The target is a protein from an Anaerolineae bacterium, annotated as an antibiotic biosynthesis monooxygenase; the sequence here may be one domain of it. The site is a mostly helical surface, edged by strand and loop residues, and the binder is a 122-residue nanobody. Every structure and binding effect described here is inferred by computation, and none has been observed experimentally.

Target sequence: MIVIHVVVSIKPEYQAEFVSQEQKFMAAAQQMAGCRSFSLYKDVHQENTFAIYETWETSADFENYQQSDLFSQYRQSIGPMLMGEPTSNYYNAAPLTN

Starting nanobody: QVQLQESGGGLVQAGGSLRLSCAVSGSISSIIDMGWYRQAPGKQREFVASILATGSTLYRDSVKGRFTISRDNAKNTVYLQMNSLKPEDTAVYYCNALTRSSQPRFRVEDYWGQGTQVTVSS

A model of the two together, with the target as the first chain:
């Protein structure tokens, strides 16, 4: 299982718009082959900071997503809202429970 | 590890046309998409157009129907045909390539050209 952890900092004037756009994007991304979860979290201690967690069944599923029109449209939509480069971390993981 | 070199900018009257070119070299097989961005003085860089390796194209709404992005794979060159130019199109235009690395896997990187000035007079 592939896990992606993305930390983004969003310009103060775009906070509400970012959340709205991200919710629409996540709904579409969850329909893609191999997407198991796609979630947005807000950092309660850092006012402009969000985390995005994604889980994908395979490396190929995630790579196909990265090459999709959906990914390209998302990147271009949120690009102006960012306060710098997102931090992305990638893991090959298995549950320790279940 | 791609290099991008823009050309074709200049001064044009409103209603005129320009064609921008972006020559690409280096690790071309790693490219996910290519595109054009622009930046006017005192403003943020903004998306203009992109073309995926598949040939799919995306446009900023304000340029749809006036601008056309295309690619010549034999020359490794991406073009932006800009028609019906308006004073608000005045900016430095940057070529962009988005690449995906195999080492480390999944890492996505943007590469930028140095920019070419487009000035549209009224």
């Amino acid at each position: 299982m592939i896990v992606i952890h993305v930390v983004v900092s969003i310009k103060p004037e775009y906070q509400a718009e970012f959340v709205s756009q991200e919710q629409k994007f996540m709904a579409a991304a969850q329909q893609m082959a191999g997407c198991r979860s796609f979630s947005l979290y807000k950092d309660v201690h850092q006012e402009n900071t969000f985390a995005i967690y994604e889980t994908w069944e395979t490396s190929a599923d995630f790579e196909n997503y990265q090459q999709s029109d959906l990914f390209s449209q998302y990147r271009q939509s949120i690009g102006p809202m960012l306060m710098g480069e997102p931090t992305s971390n990638y893991y090959n993981a298995a549950p320790l429970t279940n | 590890q791609v290099q991008l070199q823009e050309s074709g900018g200049g001064l044009v009257q409103a209603g005129g046309s320009l064609r921008l070119s972006c020559a690409v070299s280096g690790s071309i097989s790693s490219i996910i998409d290519m595109g054009w961005y622009r930046q006017a003085p005192g403003k943020q860089r903004e998306f203009v157009a992109s073309i995926l390796a598949t040939g799919s194209t995306l446009y900023r709404d304000s340029v749809k129907g006036r601008f056309t992005i295309s690619r010549d794979n034999a020359k490794n060159t991406v073009y932006l045909q800009m028609n019906s130019l308006k004073p608000e199109d005045t900016a430095v235009y940057y070529c962009n390539a988005l690449t995906r690395s195999s080492q480390p896997r999944f890492r996505v990187e943007d590469y930028w050209g140095q920019g070419t000035q487009v000035t549209v007079s009224s």

Numbering runs sequentially along each chain and follows no antibody scheme. The starting nanobody has no reliably predicted pose on the target. It is the first baseline, and a candidate replaces the baseline only when predicted to bind better.

Problem. Binder S101, in CDR3, has no contacts that can be assigned. What is the predicted binding outcome of S101N?

Solution. A reduction. The candidate also lacks a reliable pose, so contacts cannot explain the loss. S101 stays.

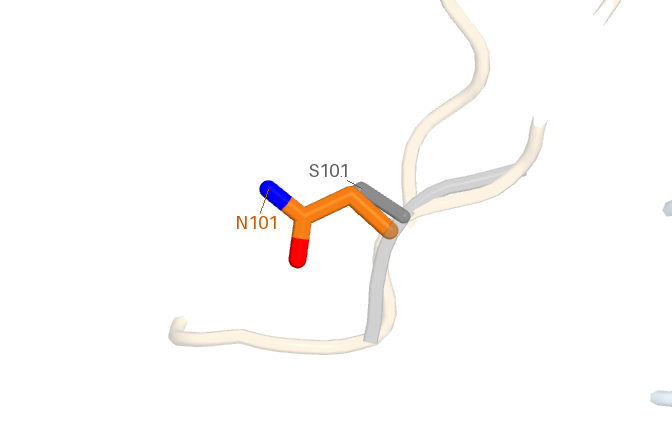
S101N in close-up, with the old side chain gray and the new one orange; target residues, blue in these views, are too distant to appear here. These views use one predicted model apiece and draw its polar contacts as dashes; the text counts only contacts that most of the models share.

Problem. Binder R107, in CDR3, likewise has no assignable partner. Is my colleague right that R107K is predicted to bind more poorly than the baseline?

Solution. No, it is predicted to bind more strongly and becomes the baseline. A credible pose emerges, with K107 grazing target Y90. Lysine keeps the positive charge on a slimmer tip, which may fit more easily, though so light a contact explains little.

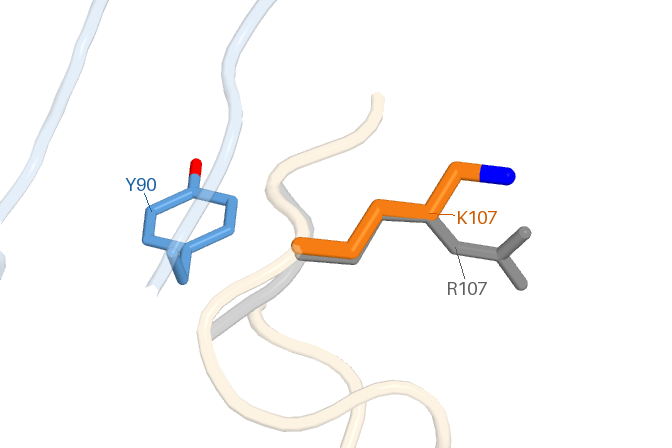
R107K with target Y90.

Problem. Binder F106, in CDR3, rests against target S59, F62, E63 and Y90, and its backbone hydrogen-bonds to target Q66 and Y90. What would you expect F106L to do to binding?

Solution. Weaken it greatly, by prediction, and the pose becomes uncertain. In this baseline, the broad ring may be needed to seat the loop against the target's aromatic residues. F106 stays.

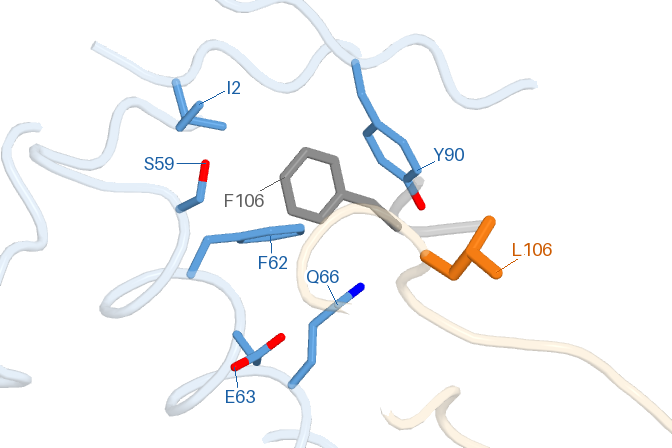
F106L with target I2, S59, F62, E63, Q66 and Y90.

Problem. Binder L52, in CDR2, lies against target D69 and S72, and binder R100, in CDR3, against target E63 and Q66. Choose a label for the predicted effect of L52I with R100Y: beneficial, detrimental or neutral.

Solution. Detrimental, by a large margin, with no dependable pose. Removing a positive charge beside acidic target E63 is a plausible cause, but the paired swaps cannot be judged separately. Neither is kept.

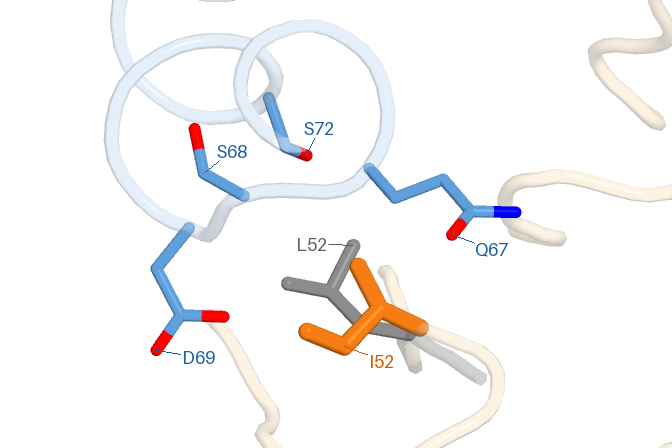
L52I with target Q67, S68, D69 and S72.

Problem. Binder L98, in CDR3, packs against target F71 and R75. After L98W, how well is the nanobody predicted to bind?

Solution. About as well as before. W98 meets the same partners, suggesting that there is room for a larger hydrophobic group but little to gain from it. L98 stays.

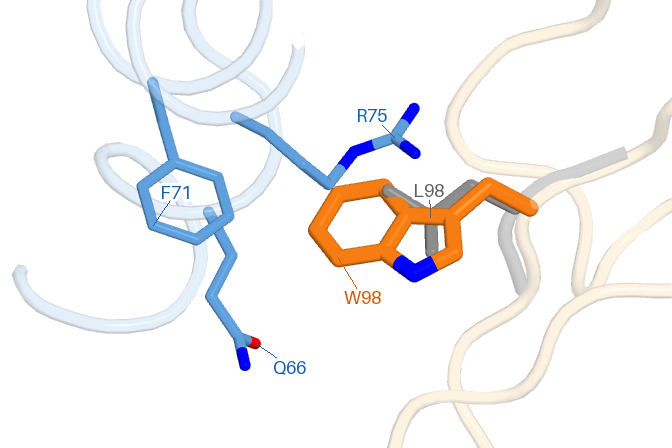
L98W with target Q66, F71 and R75.

Problem. Binder F106 still sits against target S59, F62, E63 and Y90. What is the computed outcome of F106V?

Solution. A large reduction in predicted binding, with no settled pose. Valine is short and branches next to the backbone, so it probably cannot reach across the surface the ring covers. The swap is dropped.

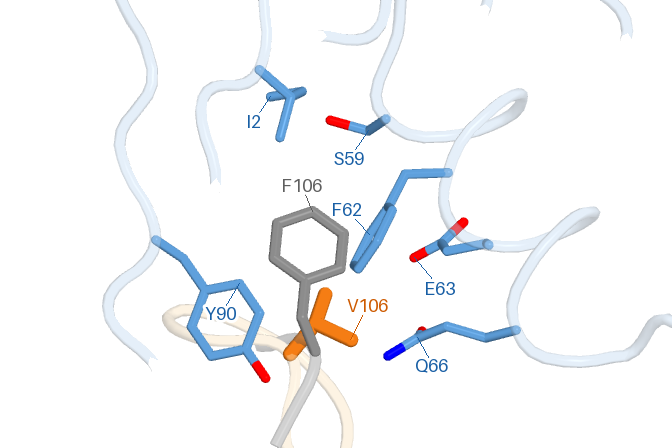
F106V with target I2, S59, F62, E63, Q66 and Y90.

Problem. Binder N96, at the base of CDR3, only brushes target R75. My colleague expects N96H to lower predicted binding. Do you agree?

Solution. Yes, predicted binding falls and the pose is no longer reliable. The faint original contact hardly accounts for this; the ring may crowd the base of the loop. N96 stays.

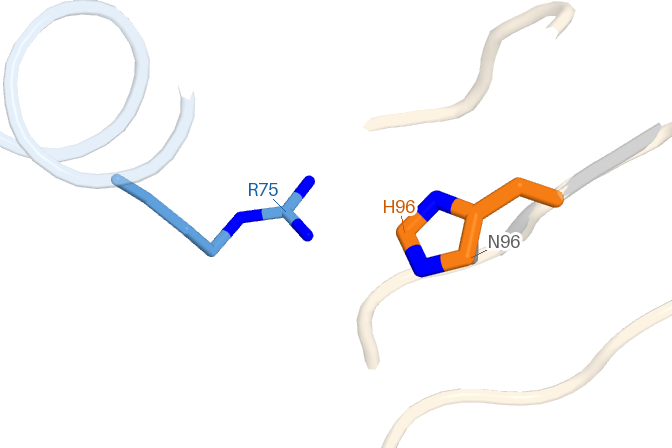
N96H with target R75.

Problem. Binder R105, in CDR3, forms a salt bridge with target E63. What, if anything, would you expect R105T to do to binding?

Solution. The prediction is a sharp weakening, with no trustworthy pose. Threonine has neither the charge nor the reach for that bridge, which likely helps anchor the loop. R105 stays.

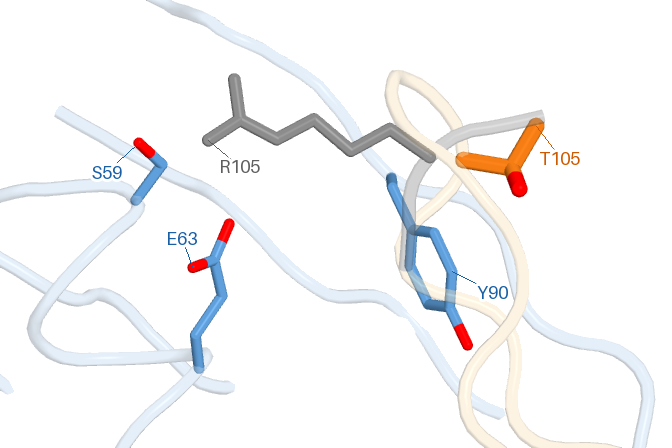
R105T with target S59, E63 and Y90.

Problem. Binder L58, in CDR2, leans on target S72 and Q73. Is L58S predicted to be beneficial, detrimental or neutral?

Solution. Detrimental, and the nanobody can no longer be placed with confidence. Even polar residues offer carbon surface for packing, and serine is probably too small to cover it. L58 stays.

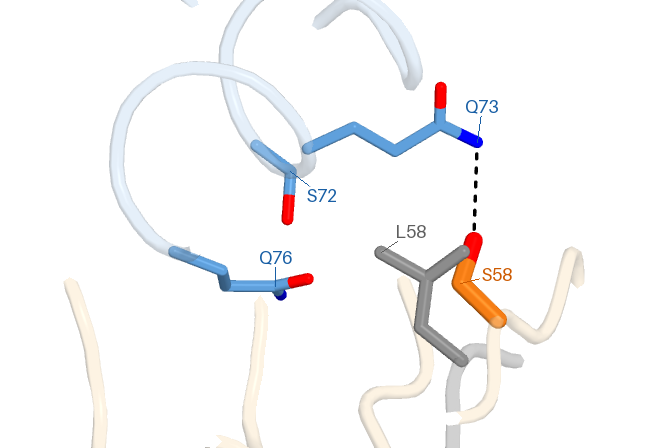
L58S with target S72, Q73 and Q76.

Problem. Return to binder N96 and its light touch on target R75. After N96L, how well does the nanobody bind in the model?

Solution. Less well than before, with its pose in doubt. Leucine is close to asparagine in size but cannot hydrogen-bond through its side chain, so a small polar group may matter here. The baseline stands.

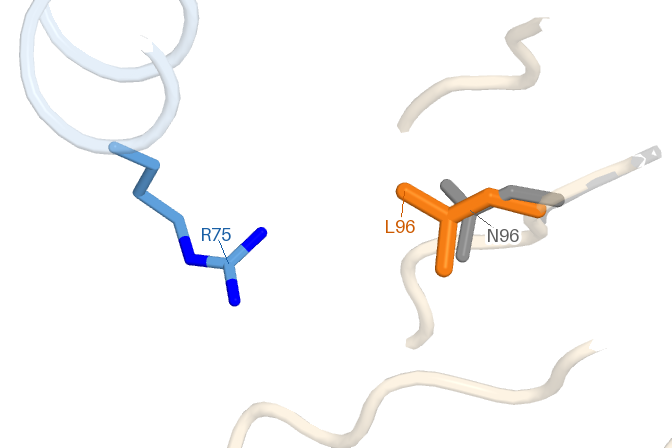
N96L with target R75.

Problem. Another swap at binder N96, beside target R75, keeps the amide and adds one carbon. What is the predicted outcome of N96Q?

Solution. A reduction, again without a firm pose. Polarity alone is evidently not enough. Asparagine's exact geometry may support the loop, although the contacts do not show this. N96 stays.

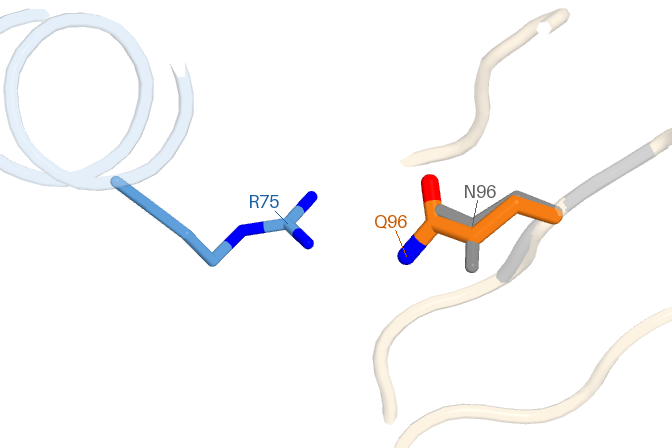
N96Q with target R75.

Problem. Binder V108, in CDR3, makes marginal contact with target Q66. Is it true, as my colleague thinks, that V108L has poorer predicted binding than the baseline?

Solution. No, it is predicted to bind far more strongly and becomes the baseline. L108 packs against target F71, while binder R100 gains a hydrogen bond to target Q66 and packing against target Q67. The longer side chain seems to reach a hydrophobic surface that valine misses, settling the rest of the loop.

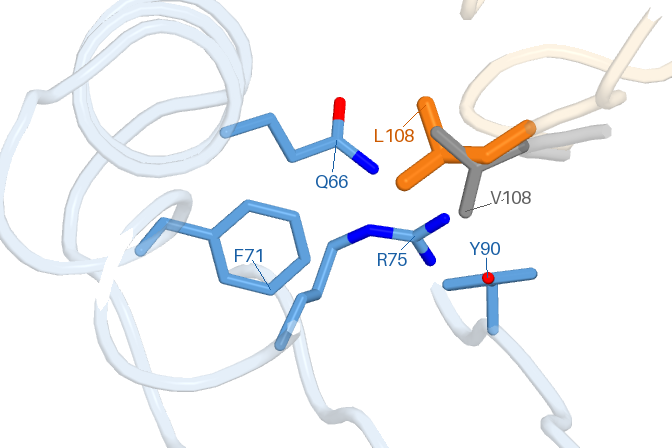
V108L with target Q66, F71, R75 and Y90.

Problem. Binder F106 now contacts target I2, S59, F62, E63 and Y90, with a backbone hydrogen bond to target Q66. What would you expect F106K to do to binding?

Solution. Weaken it severely, according to the prediction, leaving no clear pose. Although target E63 is nearby, this largely hydrophobic spot is probably a costly place to bury a charge. F106 stays.

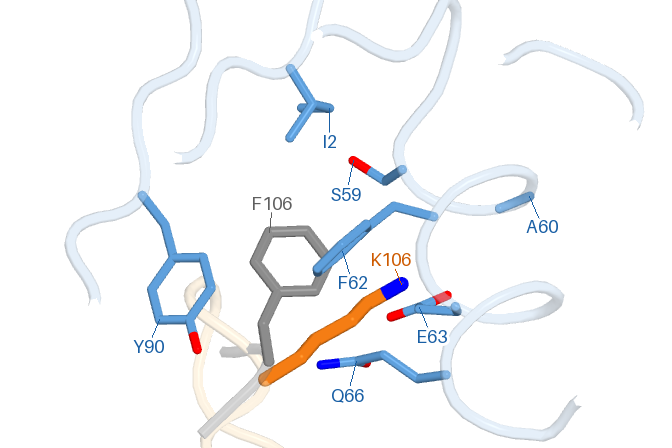
F106K with target I2, S59, A60, F62, E63, Q66 and Y90.

Problem. Binder R100 hydrogen-bonds to target Q66 and the backbone of target E63, and packs against target E63 and Q67. Label the predicted effect of R100E: beneficial, detrimental or neutral.

Solution. Strongly detrimental, and the pose is unresolved. Glutamate cannot donate arginine's hydrogen bonds and likely repels target E63. Lost donors and positive charge could also explain the earlier candidate containing R100Y. R100 stays.

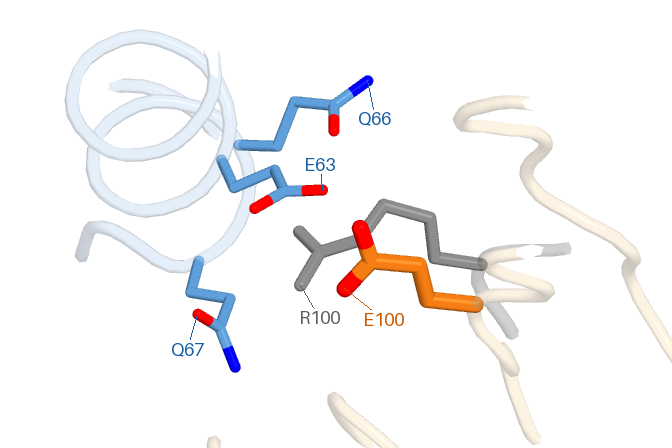
R100E with target E63, Q66 and Q67.

Problem. In CDR2, binder S50 just reaches target S72, and binder L52 packs against target D69 and S72. After S50D with L52I, how well is the nanobody expected to bind?

Solution. About as well as before, by prediction. D50 hydrogen-bonds to target S72, while I52 keeps only the packing against target D69, so gain and loss may cancel. Isoleucine is tolerated in this pairing, but neither swap is carried forward.

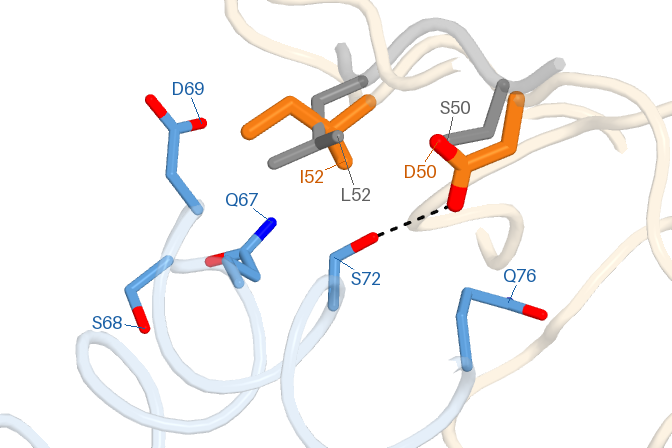
S50D and L52I with target Q67, S68, D69, S72 and Q76.

Problem. Binder P104, in CDR3, has no consistent contact with the target. What is the predicted binding outcome of P104N?

Solution. An improvement, making this the baseline. N104 only skims target Y90, but the backbone of binder F106 regains its hydrogen bond to that tyrosine. Binder L108 adds packing against target Q66, while binder R100 loses its packing against target Q67. Removing proline's constraint may let the loop lie more favorably.

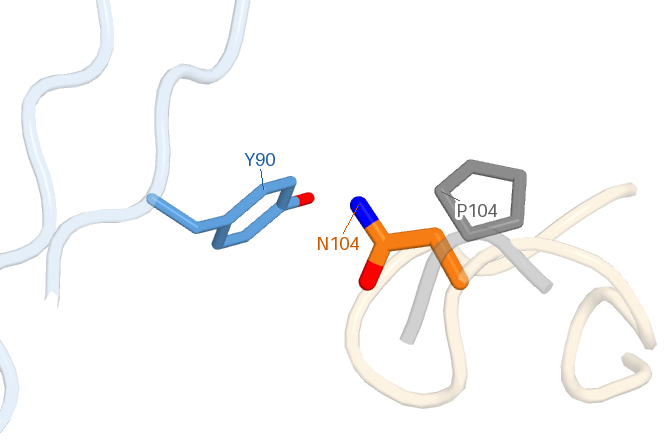
P104N with target Y90.

Problem. Binder D110, in CDR3, forms a salt bridge with target R75. My colleague thinks D110Q will reduce predicted binding. Is that so?

Solution. No, predicted binding is comparable. Q110 hardly touches target R75, but binder D33 takes over the salt bridge, which probably compensates. D110 stays.

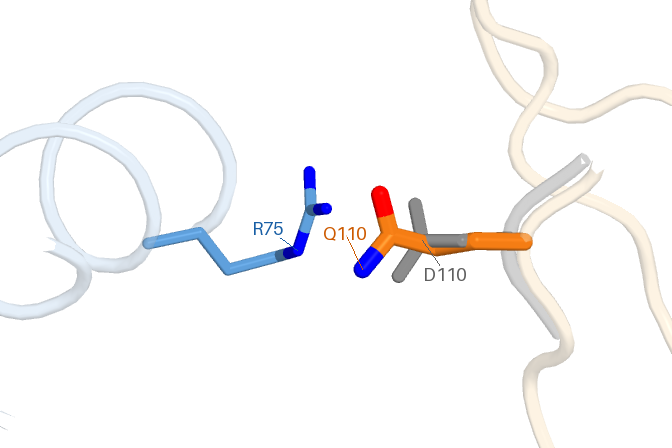
D110Q with target R75.

Problem. Binder D33, in CDR1, lightly touches target S72. Binder F106 packs against target S59, F62, E63 and Y90, with backbone hydrogen bonds to target Q66 and Y90. What would you expect D33E with F106L to do to binding?

Solution. Strengthen it, by prediction, and both swaps are kept. E33 hydrogen-bonds to target S72 and forms a salt bridge with target R75. L106 retains packing against target F62, E63 and Y90 and the backbone bond to target Q66, but gives up the target S59 contact and the backbone bond to Y90. Binder K107 now packs against target Y90, and binder L52 loses its packing against target D69.

Glutamate's extra reach may help, but neither swap can be credited alone. F106L fared very badly in an earlier baseline, so its effect appears to depend on context: D33E, V108L or P104N may steady the interface enough to accommodate it.

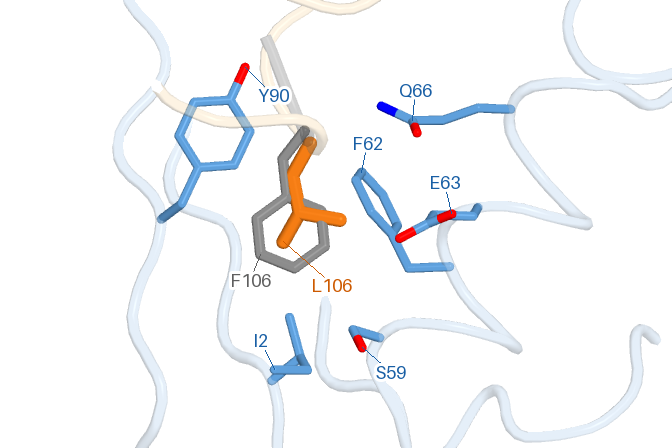
F106L with target I2, S59, F62, E63, Q66 and Y90.

This last candidate is the best overall, carrying D33E, P104N, F106L, R107K and V108L. It is predicted to bind far better than the starting nanobody, with a confidently modelled interface.

Final nanobody: QVQLQESGGGLVQAGGSLRLSCAVSGSISSIIEMGWYRQAPGKQREFVASILATGSTLYRDSVKGRFTISRDNAKNTVYLQMNSLKPEDTAVYYCNALTRSSQNRLKLEDYWGQGTQVTVSS

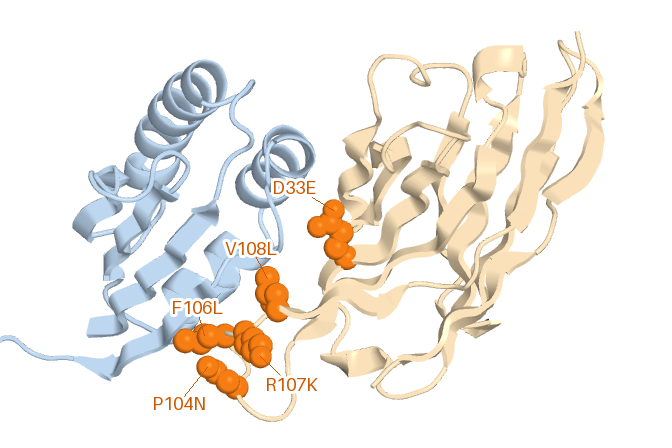
The whole final complex, with the target pale blue, the binder pale orange and the side chains that differ from the start shown as orange spheres.

The predictions favor a binder whose CDR3 combines hydrophobic packing with positive charge. Binder position 106 needs a sizeable nonpolar side chain against target F62 and Y90: phenylalanine, or leucine in the final context. Leucine at binder 108 reaches target F71, and leucine at binder 98 suffices beside target R75. Binder R100 and R105 engage target E63, with R100 also hydrogen-bonding to target Q66 and Q67. Lysine at binder 107 and asparagine at binder 104 are favored near target Y90.

Further along the site, the predictions favor an acidic partner for target R75, supplied by binder E33, and leucine at binder 58 against target S72 and Q73. Binder L52 packs against target S68 and S72. Untested positions complete the modelled interface: binder I32 meets target Q67, binder S56 bonds to target D69, and the framework's Y37 and F47 meet target Q76 while its Q44 bonds to target K11.

The predictions argue against giving up either arginine facing target E63, shrinking binder L58 to serine, replacing binder N96 with histidine, leucine or glutamine, and putting valine or lysine at binder 106.